Engineer: What is the target, and where on it does the binder sit?

Analyst: It is a cytoplasmic protein from Candidatus Methanoperedenaceae, possibly one domain of it. The site is mostly strands. Greasy residues such as Leu17, Leu25, Tyr47, Trp75, Val94, Ile96 and Leu98 lie among charged ones, including Lys22, Asp27, Asp43 and Lys64. Structures and binding verdicts alike are computed here; none comes from an experiment.

Engineer: These are the two starting sequences, each numbered from its first residue.

Target: MPVLKDIKQTIPELKPLLENDKVRLLDFKLQPGKKTAQHSHPDTAVYALNDQKLRFILPDDETKVVELKLGQAIWINAETHVVENIGKTEARGVVIELKK

Starting binder, 91 residues: QLEIFQFSARPYSPEEREALGEALGGEENAEVYRRMQYAEGRSPYSRAVLDRMESDFLRFIEFAERSKGDQAAADRYKAYVREAFAQLRAQ

Predicted starting complex, target first:
């Protein structure tokens, strides 16, 4: 397994909108059928900007499928994962990472 | 084990959907998005969309942390969100 990087990892699908000592706000864009690289987050809220269906894949290959509609949000405790867009359209969202 | 907690906000109004569609839209909006924000730290989202997102994030955080019995965390994270959105609007 490759060495995991801190929350400053560069993931093309997550573009910084703003970062300060308390949060990092990211714009999320993931094409249908694509996966991110494995990456880590602190506690994180994800807000859906369109209807989308995502698969979260943990390092031990446990998975969770989440279907989100525009305006829905999910909370994810601090973890390391891969995100896959298993829907048919581009997935768009805003992510806020909450630093302790 | 993966723990995901989900929250549903109120439906978007037609006006909110239109403003969001401009920010997210097709070839034309994709180019605008690229020019405005990726290298320069500016948001593609209108004031109206930012206001809606902030409101929903604040409600979500309150709901999520209150469900865990942790009002102090809820208050702290809501303050972080308010400051972040204030800074984002100022860009």
């Amino acid at each position: 397994m490759p060495v995991l990087k801190d929350i400053k990892q560069t993931i093309p699908e997550l573009k910084p909108l703003l970062e300060n000592d308390k949060v990092r706000l990211l714009d999320f864009k993931l094409q249908p059928g694509k996966k991110t690289a494995q990456h880590s987050h602190p506690d994180t809220a994800v807000y859906a900007l369109n209807d989308q269906k995502l698969r979260f894949i943990l390092p031990d290959d446990e998975t969770k499928v989440v279907e989100l509609k525009l305006g829905q949000a999910i909370w994810i405790n601090a973890e390391t994962h891969v995100v896959e867009n298993i829907g048919k359209t581009e997935a768009r969202g805003v992510v806020i990472e909450l630093k302790k | 084990q993966l723990e995901i907690f989900q929250f549903s906000a109120r439906p978007y109004s037609p006006e909110e959907r239109e403003a969001l569609g401009e920010a997210l839209g097709g070839e034309e909006n994709a180019e605008v998005y690229r020019r405005m924000q990726y290298a320069e730290g500016r948001s593609p989202y209108s004031r109206a969309v930012l206001d809606r997102m902030e409101s929903d994030f604040l409600r979500f955080i309150e709901f999520a942390e209150r469900s865990k019995g942790d009002q102090a965390a809820a208050d702290r994270y809501k303050a972080y969100v308010r400051e972040a959105f204030a800074q984002l609007r100022a860009q």

Engineer: The first step makes three substitutions: glycine in place of Gln1, serine in place of Ile4, and isoleucine in place of Phe60. Gln1, in a loop, only grazes the target's Leu58 and Glu62. Ile4, on the first strand, covers Lys64, Val66 and Ile74. Phe60, on helix 3, lies over Ala45, Ala73, Ile74 and Trp75. How does the set rate for affinity?

Analyst: Null, most likely, so the starting design stays the working design. Gly1 has no steady contact, Ser4 just grazes Lys64, and Ile60 keeps only Ala73. Elsewhere, the binder's Ile61 reaches Leu98 and its Tyr77 hydrogen-bonds to Asp43, which may offset the lost greasy contact.

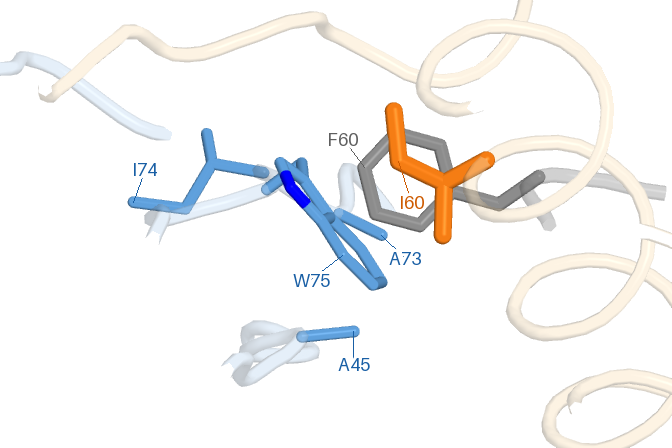
Isoleucine in place of Phe60, near target residues Ala45, Ala73, Ile74 and Trp75; old side chain gray, new one orange, target residues blue. In every panel, a dashed line is a polar contact in that particular model; the text follows the consensus of the predictions, so the two can differ.

Engineer: Next, tyrosine in place of Phe5 and tyrosine in place of Phe57. Phe5 pairs backbone to backbone with Trp75 on the target. Phe57, on helix 3, covers Ala45, Tyr47, Val94 and Ile96. Helps, hurts, or neutral?

Analyst: Neutral, by the prediction, and both are dropped. Tyr57 keeps every contact and adds hydrogen bonds to the backbone of Ala45, Tyr47 and Val94. Tyr5 loses the steady pairing with Trp75. Gain and loss may roughly cancel.

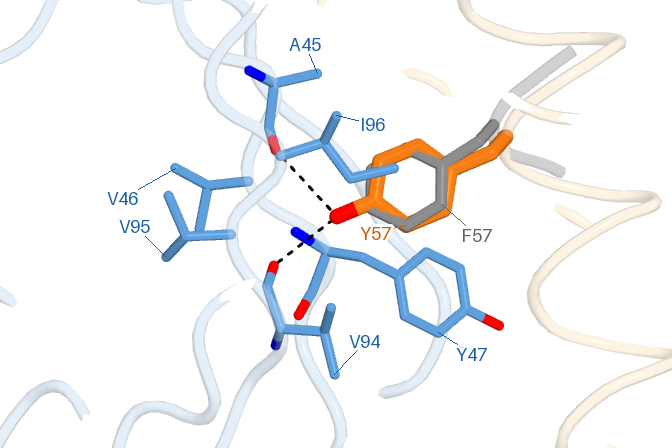
Tyrosine in place of Phe57, near target residues Ala45, Tyr47, Val94 and Ile96.

Engineer: This step puts valine in place of Phe60, which covers Ala45, Ala73, Ile74 and Trp75, and tyrosine in place of Glu65, which only skims Trp75 from helix 3. Would the pair hurt the binder's grip on the target?

Analyst: No, the prediction is that it would improve it, and both substitutions enter the working design. Val60 keeps just Trp75. Tyr65 hydrogen-bonds to Asp43 and lies against Trp75 and Leu98, while the binder's Lys68 forms a salt bridge with Asp43. Replacing an acid beside Asp43 with a neutral aromatic plausibly helps, though the two changes are not separated.

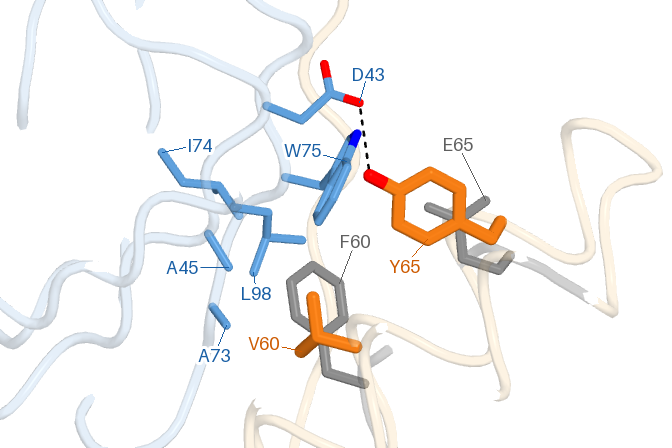
Valine in place of Phe60 and tyrosine in place of Glu65, near target residues Asp43, Trp75 and Leu98.

Engineer: Now glutamine in place of Leu2 and methionine in place of Tyr80. Leu2, in the leading loop, covers Phe56 and Leu58; Tyr80, on helix 4, lies along Lys22. What is the rating for affinity?

Analyst: Negative, most likely, so the working design is unchanged. Gln2 hydrogen-bonds to the backbone of Ala78 but leaves Phe56 and Leu58. Met80 holds Lys22 and adds Val23. The likelier cost is a polar side chain where a greasy one was buried, but the pair was tried only together.

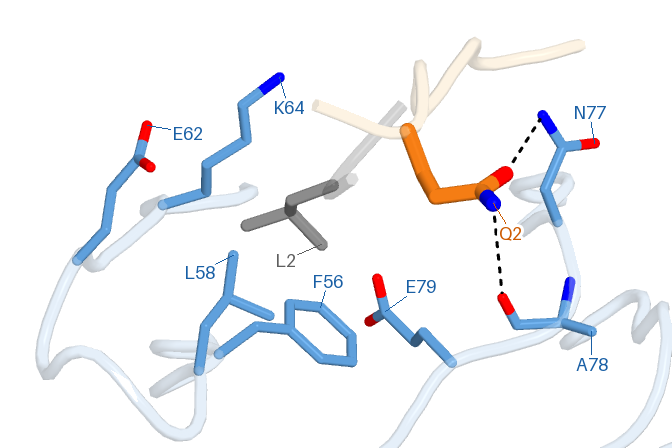
Glutamine in place of Leu2, near target residues Phe56, Leu58 and Ala78.

Engineer: On the first strand, leucine replaces Phe5 and another leucine replaces Phe7. Phe5 pairs with the backbone of Trp75 and rests on its side chain; Phe7 pairs with the backbone of Ala73. Helps, hurts, or neutral?

Analyst: Neutral, as modelled, and neither is kept. Both leucines preserve the backbone pairing, and Leu5 still rests on Trp75. The backbone bonds probably matter more here than the aromatic rings.

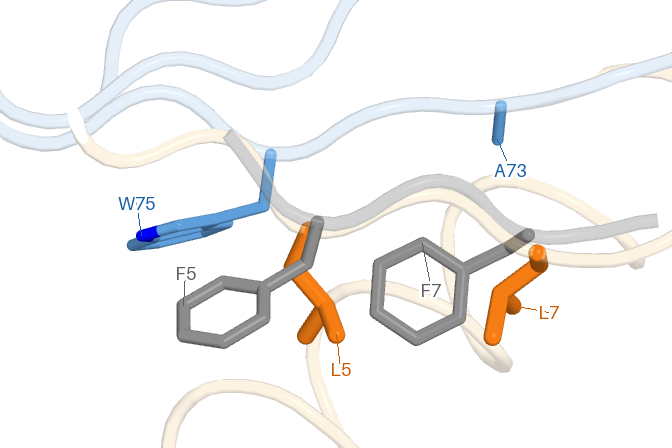
Leucine in place of Phe5 and of Phe7, near target residues Ala73 and Trp75.

Engineer: Asparagine in place of Gln1, then, with tyrosine in place of Phe5. Gln1 merely grazes Glu79, and Phe5 has the Trp75 contacts just described. Would this hurt the grip?

Analyst: No, binding is expected to hold steady, and the working design stays as it was. Asn1 makes only passing contact with Leu58 and Glu79. Tyr5 keeps both the pairing and the contact with Trp75, so little changes where the substitutions sit.

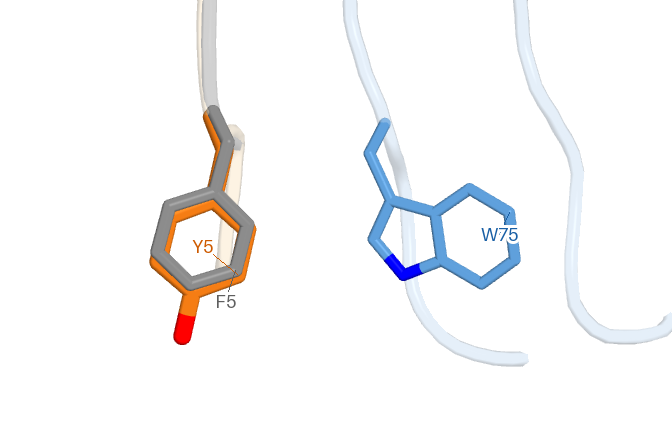
Tyrosine in place of Phe5, near target residue Trp75.

Engineer: The next step brings tyrosine in place of Leu20 and arginine in place of Tyr80. Leu20, on helix 1, touches Leu49 and Leu70; Tyr80 lies along Lys22. How does that rate for affinity?

Analyst: Negative, most likely, and both are set aside. Tyr20 keeps Leu49 but loses Leu70. Arg80 hydrogen-bonds to the backbone of Lys99, yet it sits close to Lys22. Two positive charges side by side may explain part of the predicted loss.

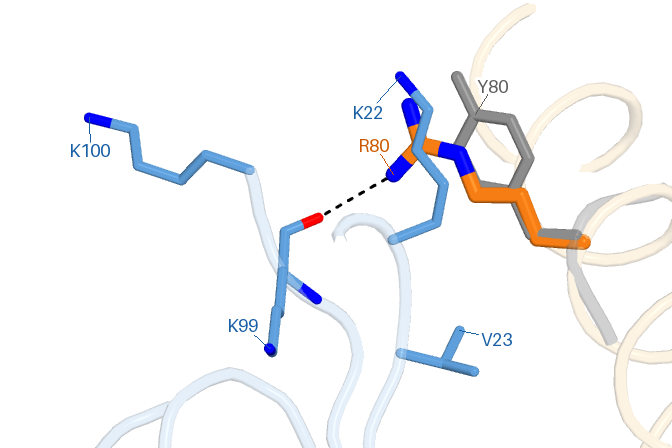
Arginine in place of Tyr80, near target residues Lys22, Val23 and Lys99.

Engineer: Three together: glutamate in place of Phe5, leucine in place of Gln6, and glycine in place of Glu27. Phe5 pairs with and rests on Trp75. Gln6 hydrogen-bonds to Gln72 and the backbone of Glu67, and touches Leu68 and Ile74. Glu27, on helix 1, has no steady contact. Helps, hurts, or neutral?

Analyst: Neutral, on the computed ranking, so none is adopted. Glu5 keeps the backbone pairing but leaves the Trp75 side chain. Leu6 gives up the hydrogen bonds and sits on Gln72 and Ile74. Gly27 still touches nothing. Greasy contact at position 6 may partly replace the lost polar bonds.

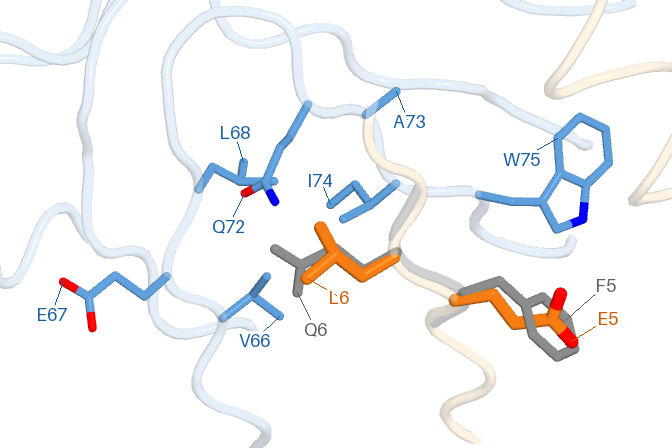
Leucine in place of Gln6 and glutamate in place of Phe5, near target residues Glu67, Leu68, Gln72, Ile74 and Trp75.

Engineer: Phenylalanine now stands in place of Leu24, glutamate in place of Ala48, and leucine in place of Ala64. Leu24, on helix 1, touches Leu49 and Arg92. Ala48, on helix 3, touches nothing on the target; Ala64, further along, meets Trp75. Would this trio hurt the grip?

Analyst: Yes, it is predicted to weaken binding by a large margin, and the working design stands. Phe24 loses Arg92, Glu48 contacts nothing, and Leu64 still meets Trp75. Nearby, Lys68 loses its salt bridge with Asp43 and Tyr65 leaves Leu98. Added bulk at 64 may push helix 3 out of place, but the blame can't be assigned to one change.

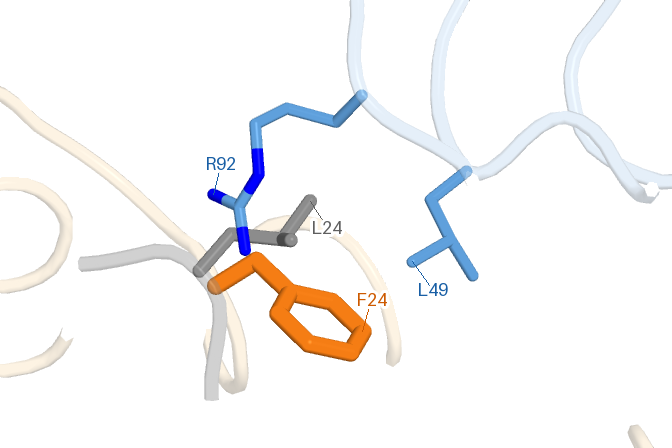
Phenylalanine in place of Leu24, near target residues Leu49 and Arg92.

Engineer: Alanine goes in place of Glu3, which hydrogen-bonds to Asn77, and glutamate in place of Leu20, which touches Leu49 and Leu70. What is the rating for affinity?

Analyst: Null, most likely, with no change to the working design. Ala3 pairs backbone to backbone with Asn77 and rests on it. Glu20 loses all steady contact. The new pairing at position 3 may make up for what goes missing at 20.

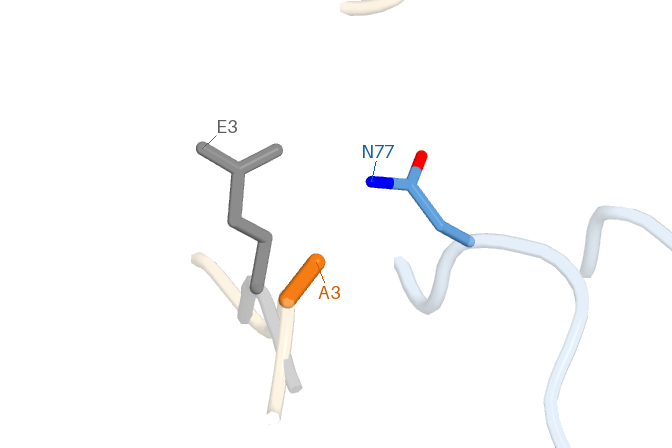
Alanine in place of Glu3, near target residue Asn77.

Engineer: Leucine in place of Phe57, arginine in place of Tyr80, and glutamate in place of Gln87. Phe57 covers Ala45, Tyr47, Val94 and Ile96; Tyr80 lies along Lys22; Gln87, late in helix 4, hydrogen-bonds to Asn20. Helps, hurts, or neutral?

Analyst: Hurts, and badly, according to the prediction; all three are dropped. Leu57 loses Ala45, while Arg80 and Glu87 have no steady contact. The whole binder shifts on the target, and Phe7 loses its pairing with Ala73. A smaller, non-aromatic side chain at 57 may anchor helix 3 less well, though the other two changes could contribute.

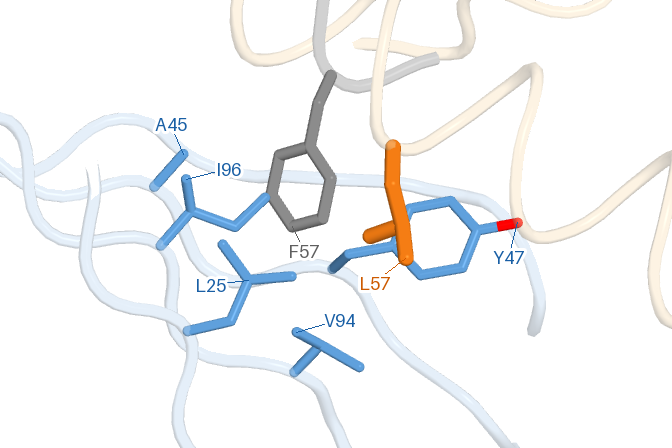
Leucine in place of Phe57, near target residues Ala45, Tyr47, Val94 and Ile96.

Engineer: This step has glutamine in place of Phe5, leucine in place of Ala48, and serine in place of Tyr80. Phe5 pairs with and rests on Trp75, Ala48 has no target contact, and Tyr80 lies along Lys22. Would it hurt the grip?

Analyst: No, it is predicted to improve it, and all three join the working design. Gln5 keeps the backbone pairing without the side-chain contact. Leu48 still touches nothing on the target. Ser80 meets Lys22 and Val23, and its backbone hydrogen-bonds to Asn20. The smaller residue may let helix 4 sit closer there, but the three are not separated.

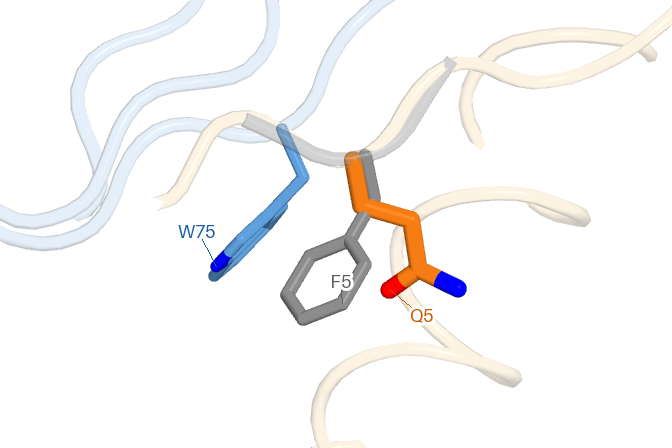
Glutamine in place of Phe5, near target residue Trp75.

Engineer: On to glutamate in place of Lys68 and proline in place of Glu83. Lys68, on helix 3, forms a salt bridge with Asp43 and a hydrogen bond to Asn77. Glu83, on helix 4, just skims Asn20. How do they rate for affinity?

Analyst: Null, most likely, so neither is carried forward. Glu68 keeps the bond to Asn77 but loses the salt bridge, and Pro83 touches nothing. An acid near Asp43 would be expected to cost something; the contacts don't show why the ranking holds.

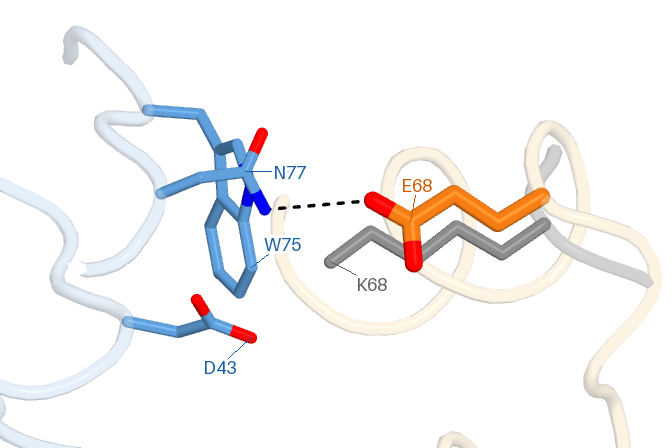
Glutamate in place of Lys68, near target residues Asp43, Trp75 and Asn77.

Engineer: Serine in place of Gln6, tyrosine in place of Ala9, and tryptophan in place of Val60. Gln6 bonds to Gln72 and the backbone of Glu67, and touches Leu68 and Ile74. Ala9, in the loop after the strand, rests on Gly71 and Gln72. Val60 makes light contact with Ala45, Ala73 and Trp75. Helps, hurts, or neutral?

Analyst: Hurts, by the prediction, and the working design is kept. Ser6 retains only Gln72. Tyr9 gains Lys69 and the backbone of Leu70; Trp60 gains Ile74 and a hydrogen bond to the backbone of Ala73. Yet Phe7 loses its backbone bonds to Gln72 and Ala73. The larger residues may disturb the strand pairing, outweighing their own contacts.

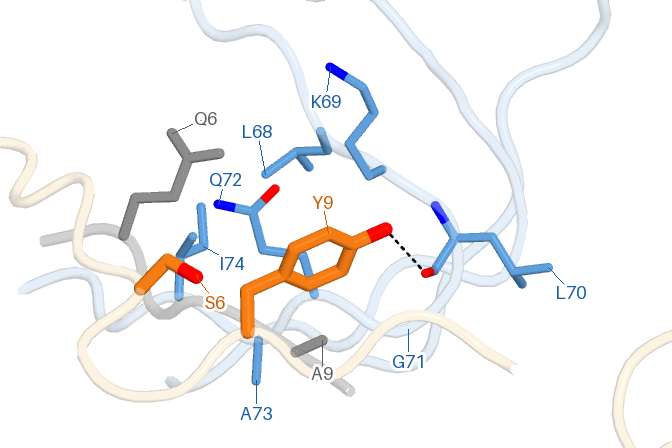
Serine in place of Gln6 and tyrosine in place of Ala9, near target residues Leu68, Leu70, Gly71, Gln72 and Ile74.

Engineer: Methionine in place of Glu27 and aspartate in place of Asn29, at the end of helix 1 and in the loop after it. Neither old residue has a steady target contact. Would the pair hurt the grip?

Analyst: No, the model expects an improvement, and both are carried forward. Met27 only brushes Arg92, and Asp29 touches nothing. Further on, Tyr33 gains a hydrogen bond to Asp27, and Tyr38 pairs with the backbone of Leu17 and rests on Pro16. Tyr45, though, gives up Asp27 and Val94. Direct contacts don't explain the gain.

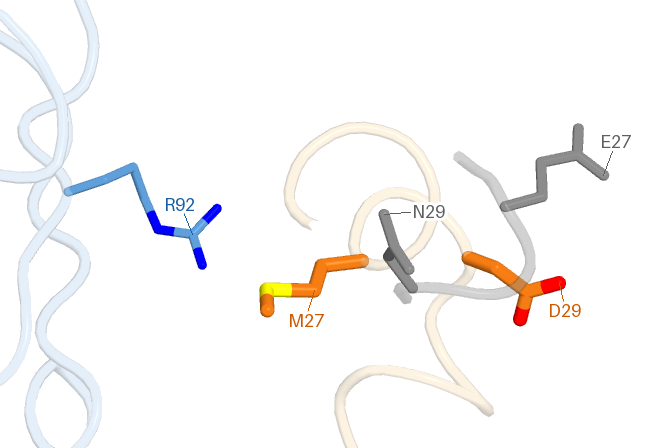
Methionine in place of Glu27 and aspartate in place of Asn29, with the old binder laid onto the new pose, near target residue Arg92.

Engineer: Methionine in place of Phe57, tryptophan in place of Ala64, and isoleucine in place of Phe85. Phe57 covers Ala45, Tyr47, Val94 and Ile96; Ala64 meets Trp75; Phe85, on helix 4, rests on Leu25. What is the rating for affinity?

Analyst: Negative, most likely, and by a wide margin; the working design doesn't move. Met57 loses Val94, Trp64 still meets Trp75, and Ile85 just skims Leu25. Losing the aromatic ring at 57 and adding bulk at 64 are both plausible causes, and this step can't tell them apart.

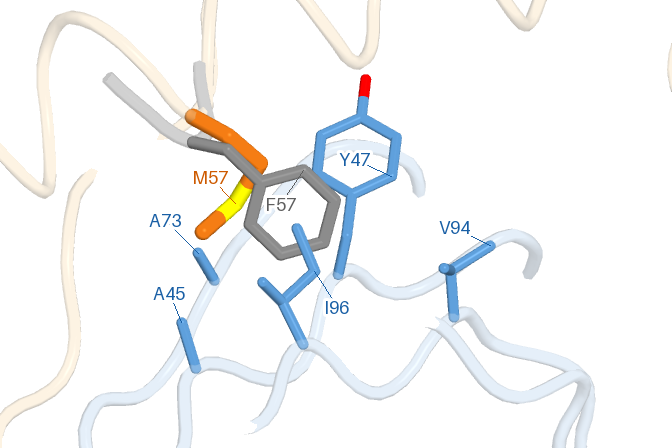
Methionine in place of Phe57, near target residues Ala45, Tyr47, Val94 and Ile96.

Engineer: Tryptophan in place of Tyr12 and aspartate in place of Tyr77. Tyr12, in a loop, hydrogen-bonds to Tyr47 and touches Tyr47, Leu70 and Gly71. Tyr77, on helix 4, covers Lys22, Leu98 and Lys99 and bonds to the backbone of Lys99. Helps, hurts, or neutral?

Analyst: Hurts, as predicted, so both are rejected. Trp12 keeps the bond to Tyr47 and swaps Gly71 for Leu49. Asp77 keeps only Leu98. Its charge might seem suited to the lysines, but the side chain is much smaller than tyrosine, which probably accounts for some of the loss.

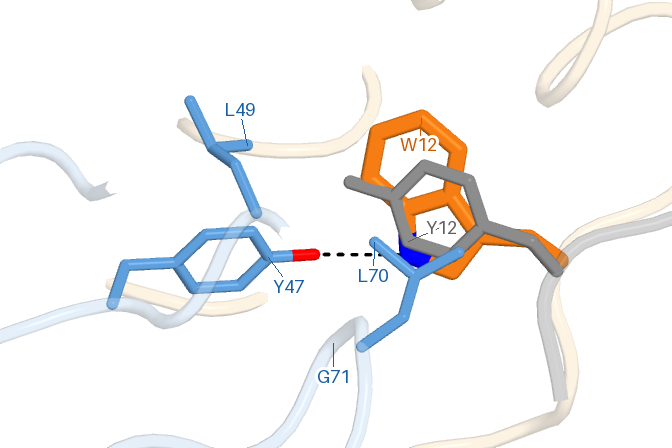
Tryptophan in place of Tyr12, near target residues Tyr47, Leu49, Leu70 and Gly71.

Engineer: Phenylalanine in place of Ile4 and glutamine in place of Arg17. Ile4 covers Phe56, Lys64, Val66, Ile74 and Ile76; Arg17, on helix 1, rests on Leu70. Would this hurt the grip?

Analyst: Yes, it is predicted to weaken binding, and the working design remains. Phe4 touches the same five residues, and Gln17 only grazes Leu70. Tyr33 also loses Asp27. The added size at 4 brings no new partner, but the contacts don't settle which change costs more.

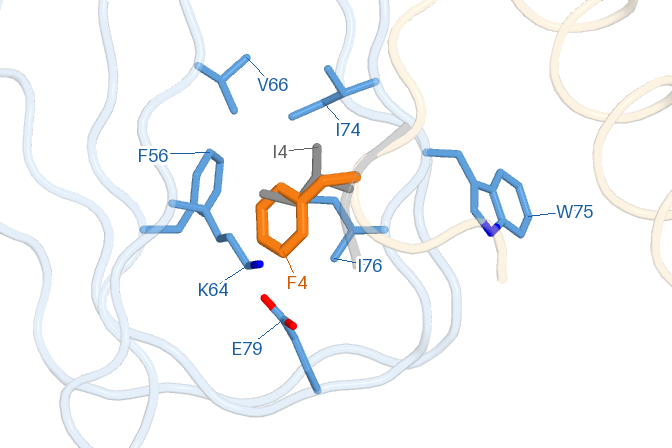
Phenylalanine in place of Ile4, near target residues Phe56, Lys64, Val66, Ile74 and Ile76.

Engineer: Valine in place of Leu2 and aspartate in place of Glu3. Leu2 covers Phe56, Leu58, Thr63 and Lys64; Glu3 hydrogen-bonds to Asn77. How does it rate for affinity?

Analyst: Negative, most likely, and neither is kept. Val2 loses Phe56, though its backbone bonds to Glu62. Asp3 keeps Asn77. Tyr38 also lets go of Pro16 and Leu17. The shorter greasy side chain at 2 may fill its spot less well.

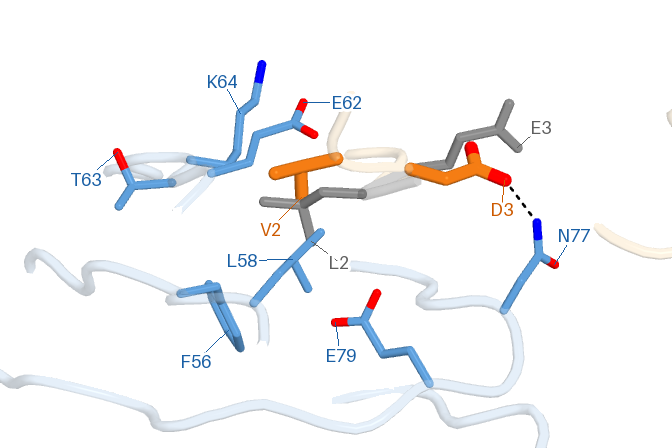
Valine in place of Leu2 and aspartate in place of Glu3, near target residues Phe56, Leu58, Glu62 and Asn77.

Engineer: Which design comes out best overall?

Analyst: The one from the step that brought in Met27 and Asp29. It also carries Gln5, Leu48, Val60, Tyr65 and Ser80, and it is predicted to bind far better than the start.

Best design: QLEIQQFSARPYSPEEREALGEALGGMEDAEVYRRMQYAEGRSPYSRLVLDRMESDFLRVIEFAYRSKGDQAAADRYKASVREAFAQLRAQ

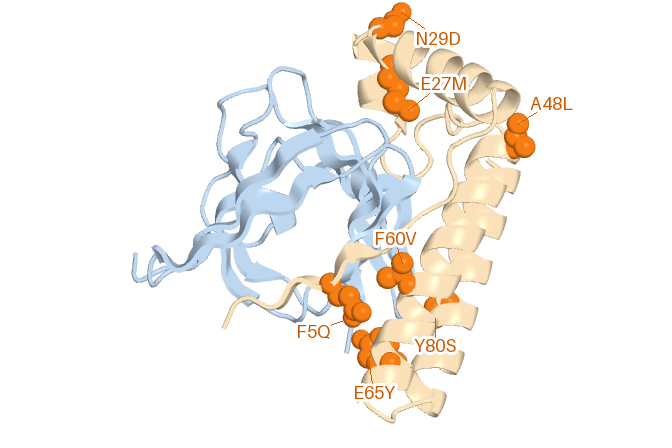
The whole complex, target pale blue and binder pale orange, with the side chains that differ from the start as orange spheres.

Engineer: What does this target want from a binder?

Analyst: The predictions favor a first strand that pairs through its backbone with Ala73 and Trp75. Position 5 then tolerates many side chains, and leucine passes at 7. Position 2 seems to want leucine: glutamine and valine both appear in weaker sets.

On helix 3, position 57 favors an aromatic ring against Tyr47, Val94 and Ile96. Tyrosine is tolerated there, while leucine and methionine appear only in sets that fall far behind. Position 64 is best left as alanine, since both sets that enlarge it do badly. Valine serves at 60, where tryptophan brings more contact but no predicted gain. Tyrosine at 65 suits the spot between Asp43, Trp75 and Leu98.

On helix 4, keep a tyrosine at 77 for Lys22, Leu98 and Lys99, and a small serine at 80. Avoid arginine at 80, beside Lys22. Most of these changes came in groups, so each lesson is a lean, not a proof. More contact alone is no guide, and some gains, like the one with Met27 and Asp29, have no clear explanation at the interface.